# Editing a minibinder against a Kleczkowskavirus tail fiber protein

The target was a tail fiber protein from Kleczkowskavirus.

Target sequence: MDIQGALFTNQNATGNGNAVSLLSGGQYIFDVAGTFGGTTVKLQRLASDKATWIDVGSDASFTAAGHVLVTLSAGQYRAVSTGGAPAGIYSSLRSAF

Starting binder sequence: SNNRNEILSDDTFNYFRALRKLIKKIGDKDALRRFEEIIMNSYGMTEEQMVKKVEKALESSPSMAKYMKLLKGGSPAENVRKLEKIIAEL

Here is the predicted structure of the unmutated complex.
Amino acid sequence: MDIQGALFTNQNATGNGNAVSLLSGGQYIFDVAGTFGGTTVKLQRLASDKATWIDVGSDASFTAAGHVLVTLSAGQYRAVSTGGAPAGIYSSLRSAF
Amino acid sequence: SNNRNEILSDDTFNYFRALRKLIKKIGDKDALRRFEEIIMNSYGMTEEQMVKKVEKALESSPSMAKYMKLLKGGSPAENVRKLEKIIAEL
């Protein structure tokens, strides 16, 4: 299934992206594109306290356009852009297979 | 700026997981795709708006319509229990 969820859609400032709900665990592609301007874009999972966002891991972090295969559990996820001056950032999660 | 969707409550998240499980067991690929598109592409929707959109889409699905009638008016937690019973009988 090739369903994808948008994490960032034309993000032009640092900040938190759109929360995406994964209803099943599995393998996904986390991708990021755009003008980074020194920003770091990371994938995060909402913790069980429903308030803390935890980094998924160091491979789910980009300082330039890229994509990575990630194994994720069911849960709620977001991307975050920290530092620099990002412009036109697009990011998504999609089923890997 | 930040265009985040609302974080889903546990009851609603579990309700959507139970719905997904039923749709998969029925094998209606179109209903599953439509359902997951709503969940994955919920551009700034509140939890309430997501629930309404999901239920409306599934009510219009031929394979799901009869089940959605059984769930109508129920809370997410109540509907999880109904869905688990339905799934066990399939």

All structures and binding outcomes described here were predicted by computer, and none was measured.

## Round 1: L8F, R20G, E36D and E37M

In the starting binder, loop residue Leu8 lay against target Gln76 and hydrogen-bonded to it through its backbone. Arg20, in helix 1, touched target Leu23 and hydrogen-bonded to Ser24, while Glu36 and Glu37, in helix 2, rested on target Ile3.

Predicted binding under these edits was severely impaired. The variant could not be placed reliably on the target. Glycine removes a side chain and tends to loosen a helix, which may have contributed.

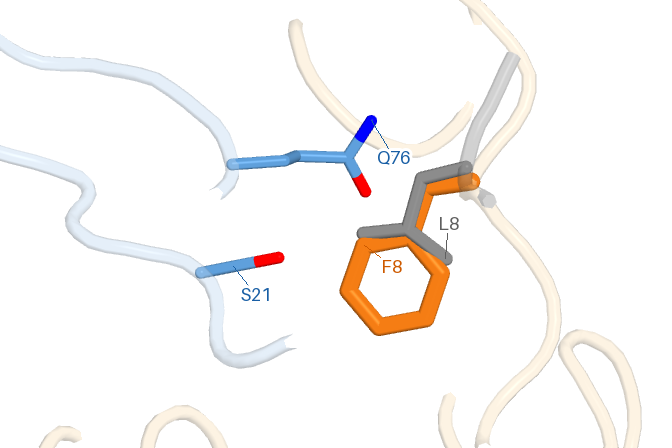
L8F beside target Ser21 and Gln76, with the old side chain gray, the new one orange and target residues blue. Each close-up shows one of several predicted models, with close polar atoms joined by dashes; some don't hold up in repeat predictions, and the text doesn't count them.

## Round 2: I7Q, F13D, F16Y and R20V

Binder Ile7 lay against target Leu46 and Trp53, and Phe13 against target Leu23, Gly75 and Gln76. Binder Phe16 and Arg20 also touched Leu23.

For this variant, the predicted affinity declined. Gln7 kept its neighbors and added a hydrogen bond to the backbone of target Lys50, with which Asp13 formed a salt bridge. However, Asp13, Tyr16 and the unedited Arg17 all lost target Leu23, although Val20 held it and Glu36 gained it. The new polar bonds apparently could not replace the lost nonpolar cover.

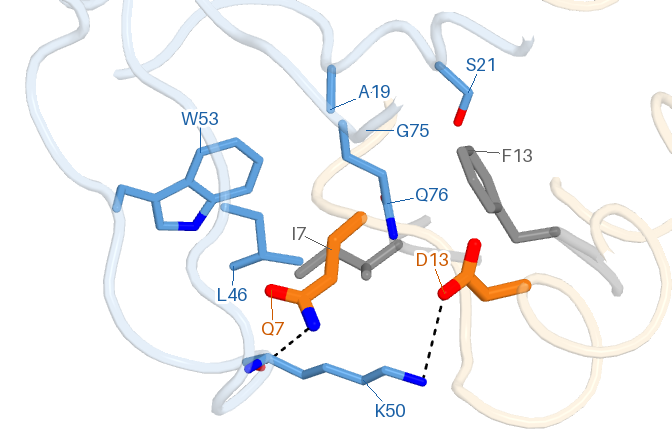
I7Q and F13D with target Leu46, Lys50, Trp53, Gly75 and Gln76.

## Round 3: L8N, R20E, E36N and I39L

Binder Leu8, Arg20 and Glu36 had the contacts described in round 1, and Ile39 sat against target Ser21 and Leu23.

Per the model, binding moved sharply downward relative to the running best. No dependable complex emerged, so the charge reversal at position 20 could not be separated from the other edits.

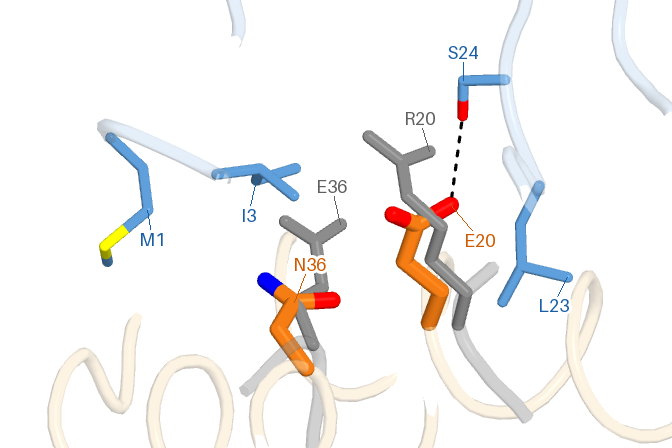
R20E and E36N with target Met1, Ile3, Leu23 and Ser24.

## Round 4: E37R and S42L

Binder Glu37 rested on target Ile3, whereas Ser42, in the loop after helix 2, had no lasting contact.

As for this pair, the binder ended up binding better in the prediction, and it became the running best. Arg37 formed a salt bridge with target Asp2, while Leu42 stayed clear. Replacing a negative charge with a positive one near an aspartate was the likelier cause, though it was not tested alone.

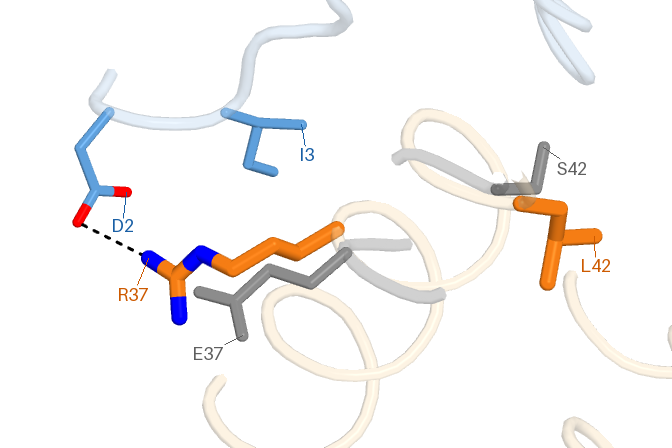
E37R and S42L with target Asp2 and Ile3.

## Round 5: E6P and Y43E

Both edits fell in binder loops, where Glu6 made no steady contact and Tyr43 lay against target Asn18.

Modelled binding under them was greatly impaired. Pro6 made no contact either, Glu43 only grazed Asn18, and the bridge from Arg37 to target Asp2 disappeared, although binder Arg33 reached target Met1. Proline may have constrained the N-terminal loop unfavorably.

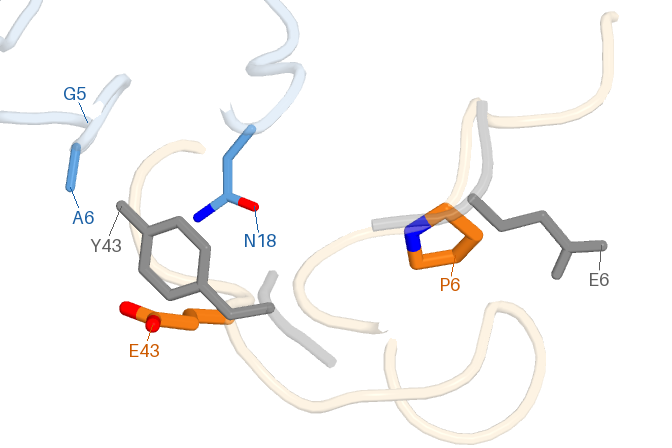
Y43E and E6P with target Gly5, Ala6 and Asn18.

## Round 6: I7T and M40F

Binder Ile7 touched target Leu46 and Trp53, and Met40, in helix 2, nestled among target Ile3, Gln4, Gly5, Val20 and Leu22.

For this variant, the computed affinity fell steeply. Thr7 kept both neighbors, Phe40 exchanged target Val20 for Tyr28, and binder Arg4 reached target Asn16, but Arg37 lost its salt bridge. A rigid ring probably fitted less well than flexible methionine, and threonine offered less nonpolar surface.

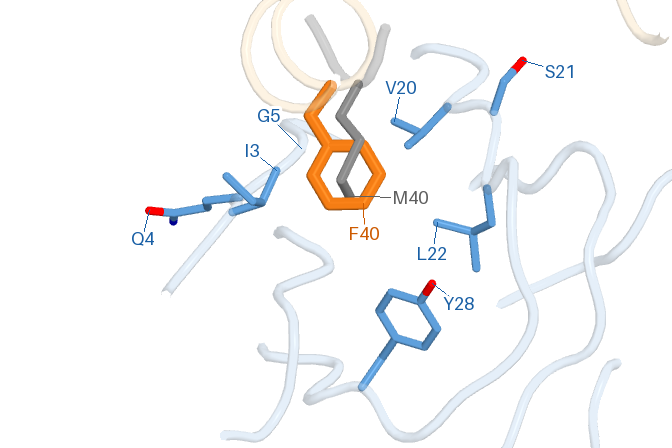
M40F with target Ile3, Gln4, Gly5, Val20, Leu22 and Tyr28.

## Round 7: I39M and M40K

Binder Ile39 touched target Ser21 and Leu23, and the adjacent Met40 occupied the site just described.

Per the model, binding dropped far below the running best, and the binder's position became uncertain. Lysine is as flexible as methionine, but burying its charge among largely nonpolar residues was probably costly.

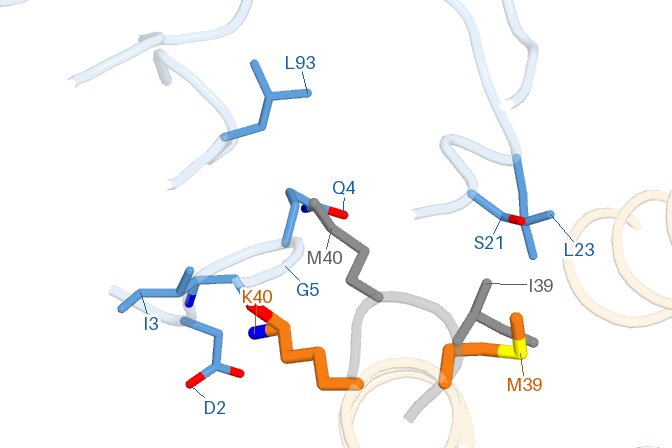
M40K and I39M with target Asp2, Ile3, Gln4, Gly5, Ser21, Leu23 and Leu93.

## Round 8: R4K, N5T, I7P and Y43E

Binder Arg4 brushed target Asn16 and Asn18, and Asn5 hydrogen-bonded to the backbone of target Ala19. Ile7 lay on target Leu46 and Trp53, and Tyr43 on Asn18.

With these edits, the binder ended up with better predicted binding, and all were carried forward. Lys4 settled against target Asn16 and Gly17. Thr5 hydrogen-bonded to target Asn18 through both side chain and backbone, and paired its backbone with Ala19. Pro7 added Ala19 to its neighbors, and Glu43 hydrogen-bonded to target Thr9 and Asn18. Proline may have stiffened the loop in a shape suited to these bonds. Because Y43E also featured in round 5, its effect seemed to depend on the accompanying edits.

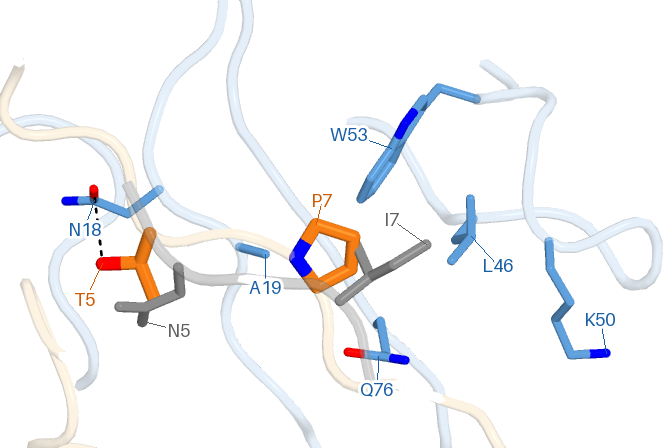
I7P and N5T with target Asn18, Ala19, Leu46, Lys50, Trp53 and Gln76.

## Round 9: F13T and R20E

Binder Phe13 now covered target Ser21, Leu23, Gly75 and Gln76, and Arg20 touched target Leu23 and Ser24.

Predicted binding was heavily impaired, with no trustworthy placement of the binder. Threonine is probably too small to cover this patch, although R20E, shared with round 3, could equally have been responsible.

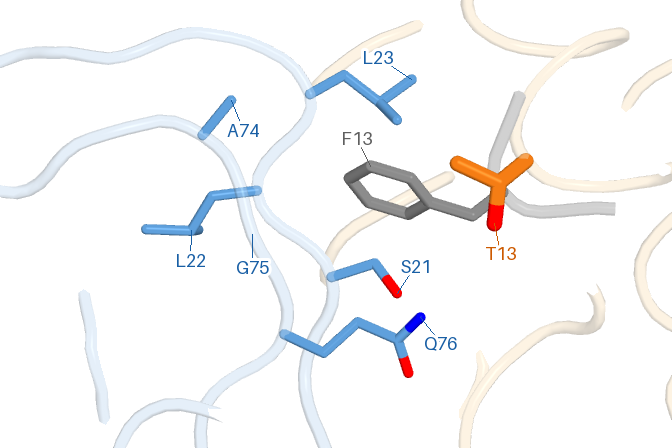
F13T with target Ser21, Leu22, Leu23, Ala74, Gly75 and Gln76.

## Round 10: N3L, T5N, E43T and Q49E

Binder Thr5 and Glu43 both hydrogen-bonded to target Asn18, and Glu43 also to Thr9. Asn3 only skimmed Asn18, and Gln49, in helix 3, lay away from the interface.

For this variant, the modelled affinity declined. Asn5 touched target Gly17 and kept the Ala19 backbone pairing, but neither it nor Thr43 bonded to Asn18. Leu3 and Glu49 made no steady contact. Losing the network around Asn18 was the likely cause.

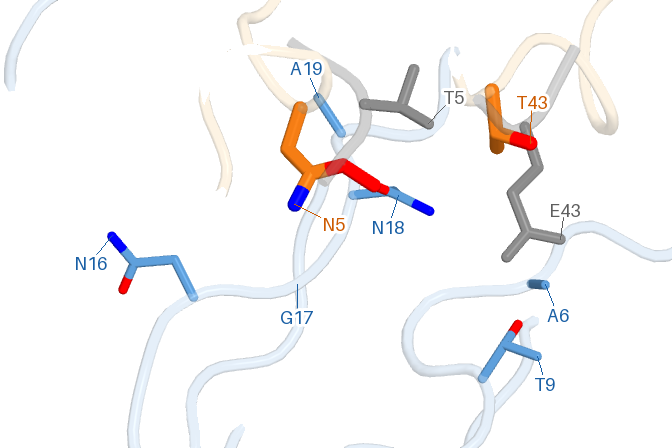
T5N and E43T with target Ala6, Thr9, Asn16, Gly17, Asn18 and Ala19.

## Round 11: K4R, T5I, D10N and R37H

Binder Lys4 lay on target Asn16 and Gly17, Thr5 bonded to target Asn18 and Ala19, and Asp10 formed a salt bridge with target Lys50. Arg37 by now only brushed the target's N-terminus.

Per the model, binding moved far downward. Arg4 kept its neighbors and His37 had none. Ile5 retained the backbone bonds but lacked a hydroxyl for Asn18, neutral Asn10 lost the salt bridge, and Glu43 lost its hydrogen bonds. Together these polar losses probably explained the drop.

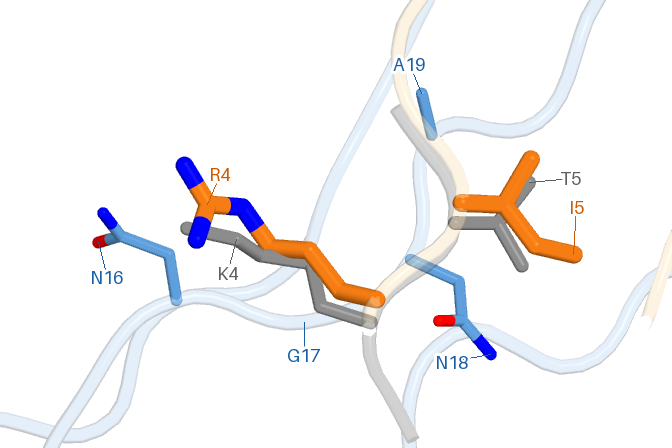
K4R and T5I with target Asn16, Gly17, Asn18 and Ala19.

## Round 12: E6D and F35M

Binder Glu6 lightly touched target Ala19, and Phe35, in helix 2, lay against target Leu23.

As for this pair, the binder ended up binding worse in the prediction. Asp6 remained marginal and Met35 scarcely reached Leu23, suggesting that the ring covered it better. Binder Thr5 also lost its side-chain bond to target Asn18, although Lys4 gained one to target Gln11.

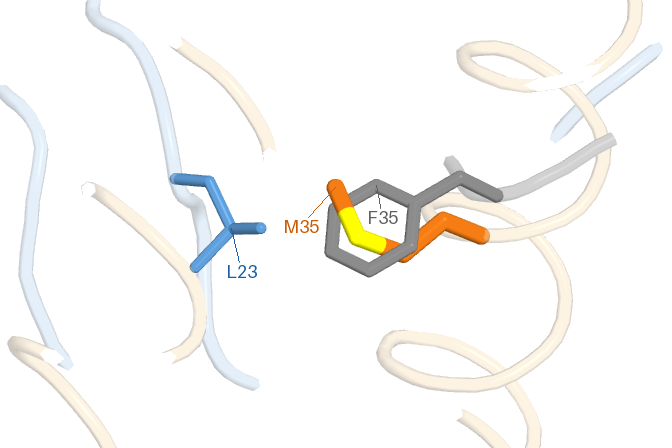
F35M with target Leu23.

## Round 13: E6T, P7S, F16Y and R17P

Binder Glu6 grazed target Ala19, and Pro7 sat against Ala19, Leu46 and Trp53. Phe16 and Arg17 both touched target Leu23, with Arg17 hydrogen-bonding to its backbone.

Computed binding under these edits was severely impaired, and no reliable arrangement was found. Proline at position 17 could have disrupted helix 1, while serine at position 7 offered little to a nonpolar patch.

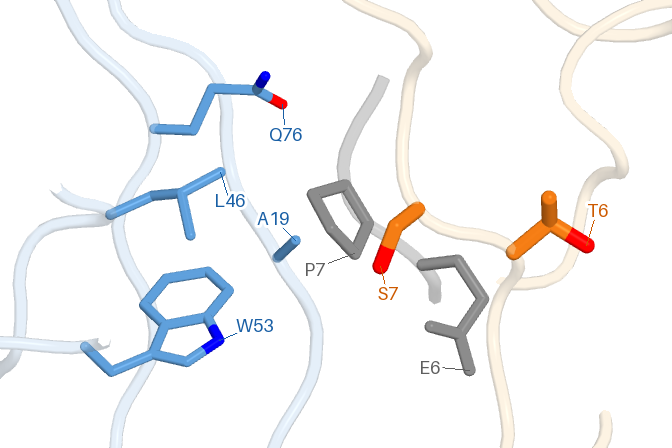
P7S and E6T, with the variant laid onto the earlier design's pose, beside target Ala19, Leu46, Trp53 and Gln76.

## Round 14: T5I and D10E

Binder Thr5 bonded to target Asn18 and Ala19, and Asp10, in helix 1, paired with target Lys50.

For this variant, the predicted affinity declined sharply. Glu10 kept the salt bridge, and binder Asn41 gained a bond to the backbone of target Gln4. Ile5 again lost the side-chain bond to Asn18. Since isoleucine is branched like threonine, this pointed to the hydroxyl, although the longer Glu10 may also have mattered.

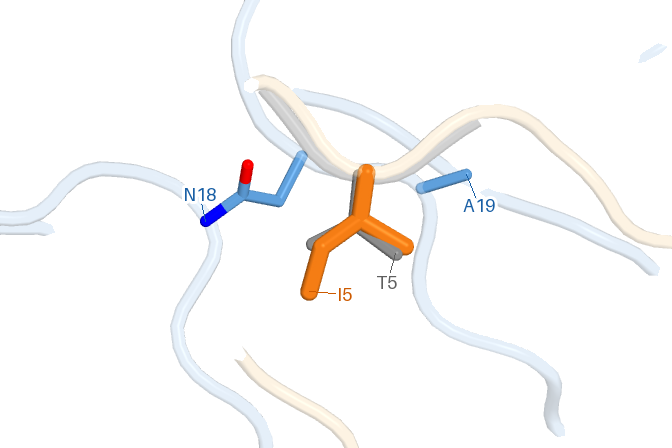
T5I with target Asn18 and Ala19.

## Round 15: N3H, F13Y, R37L and E43A

Binder Asn3 and Arg37 had only glancing contacts. Phe13 covered its patch around target Leu23, and Glu43 bonded to target Thr9 and Asn18.

Per the model, binding moved downward. His3 stayed marginal, Leu37 met target Ile3, and Tyr13 kept the ring's contacts while adding hydrogen bonds to the backbones of target Leu22 and Gly75. Ala43 could make neither of the glutamate's bonds, which perhaps outweighed those gains.

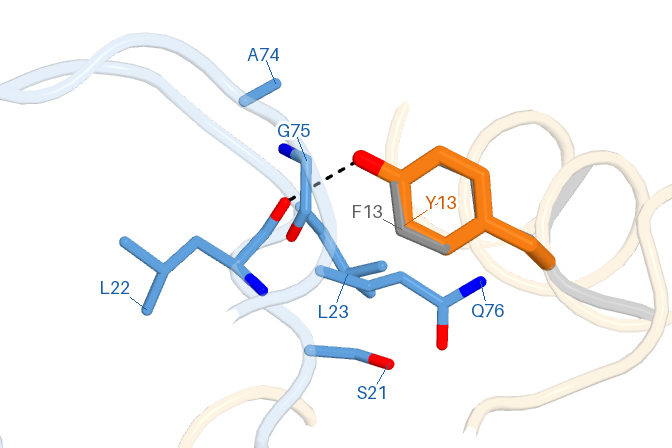
F13Y with target Ser21, Leu22, Leu23, Ala74, Gly75 and Gln76.

## Round 16: L42A and E48K

Neither binder Leu42, in a loop, nor Glu48, in helix 3, was in lasting contact with the target.

As for these edits, the binder ended up binding better in the prediction, and both were kept. Neither new residue engaged the target. Binder Lys4 exchanged its contact with target Asn16 for a hydrogen bond to Gln11, and Met40 lost target Gly5 and Val20. These shifts did not clearly explain the gain.

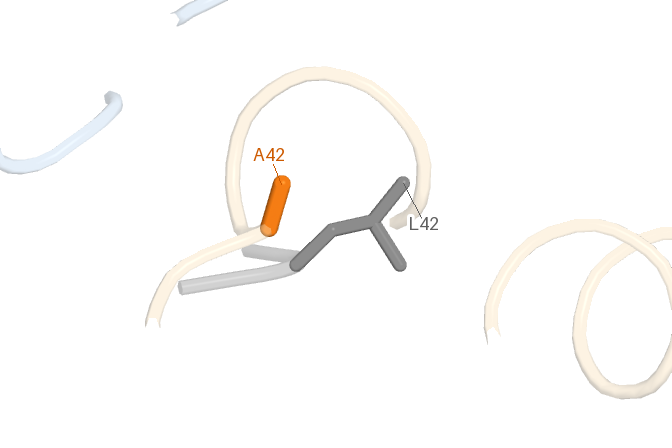
L42A, with no target residue close enough to be drawn.

## Round 17: P7W and N41Y

Binder Pro7 sat against target Ala19, Leu46 and Trp53, and loop residue Asn41 just reached target Gln4.

Predicted binding was greatly impaired, and the complex could not be modelled with confidence. Tryptophan may have been too bulky for a site that had accommodated isoleucine and proline, though Tyr41 was also a large addition.

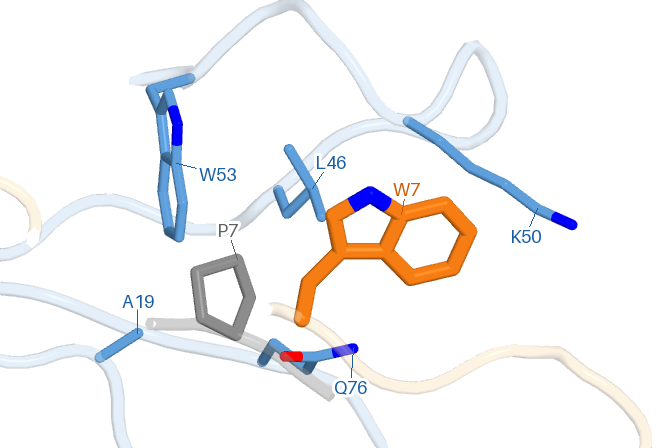
P7W with target Ala19, Leu46, Lys50, Trp53 and Gln76.

## Round 18: L8Y, R17S, R20K and M40Y

The backbone of binder Leu8 bonded to target Gln76. Arg17 and Arg20 lay on target Leu23, bonding to its backbone and to Ser24 respectively, and Met40 touched target Ile3, Gln4 and Leu22.

For this variant, the modelled affinity fell steeply. Tyr8 kept the backbone bond and reached target Ser21, and Lys20 preserved the arginine's hydrogen bond. However, Ser17 hardly touched Leu23, and Tyr40 retained only Gln4. These two losses were the likeliest causes.

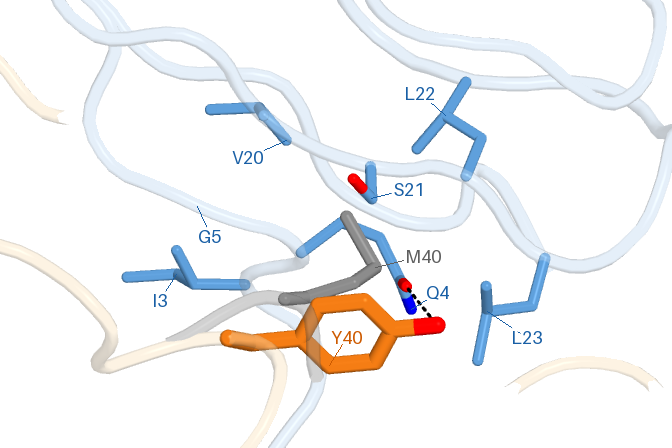
M40Y with target Ile3, Gln4, Gly5, Val20, Ser21, Leu22 and Leu23.

## The final design

The design from round 16 was the best overall, with far better predicted binding than the start and a confidently modelled interface. It carried R4K, N5T, I7P, E37R, S42A, Y43E and E48K.

Final binder sequence: SNNKTEPLSDDTFNYFRALRKLIKKIGDKDALRRFERIIMNAEGMTEKQMVKKVEKALESSPSMAKYMKLLKGGSPAENVRKLEKIIAEL

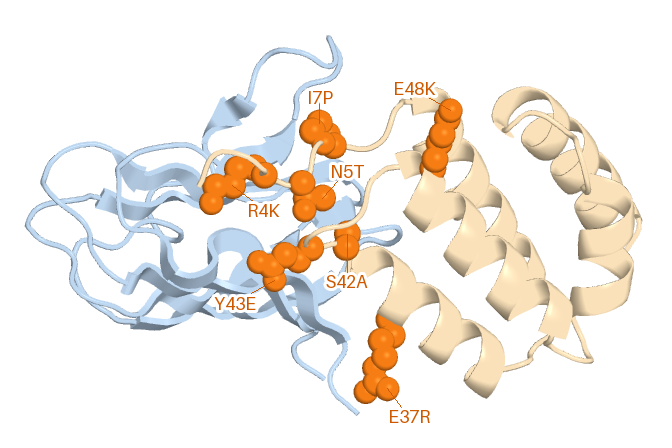
The final complex, with the target pale blue, the binder pale orange and side chains that differ from the start as orange spheres.

## What the target wants from a binder

Because edits came in groups, these preferences are inferences. The predictions favored thorough cover of target Leu23, supplied by binder Phe13, Phe16, Phe35 and Ile39, with Arg17 and Arg20 adding hydrogen bonds to its backbone and to Ser24. They also favored flexible, nonpolar methionine at position 40, against target Ile3, Gln4 and Leu22, and compact proline at position 7, against target Ala19, Leu46 and Trp53.

Among polar contacts, they favored threonine at position 5 for target Asn18 and Ala19, aspartate at position 10 for target Lys50, and, alongside the edited N-terminal loop, lysine at position 4 for target Gln11 and glutamate at position 43 for target Thr9.

The changes to avoid, on these predictions, were small polar residues at positions 13 and 17, rings or charge at position 40, great bulk at position 7, loss of the hydroxyl at position 5, acid at position 20, and glycine or proline within helix 1.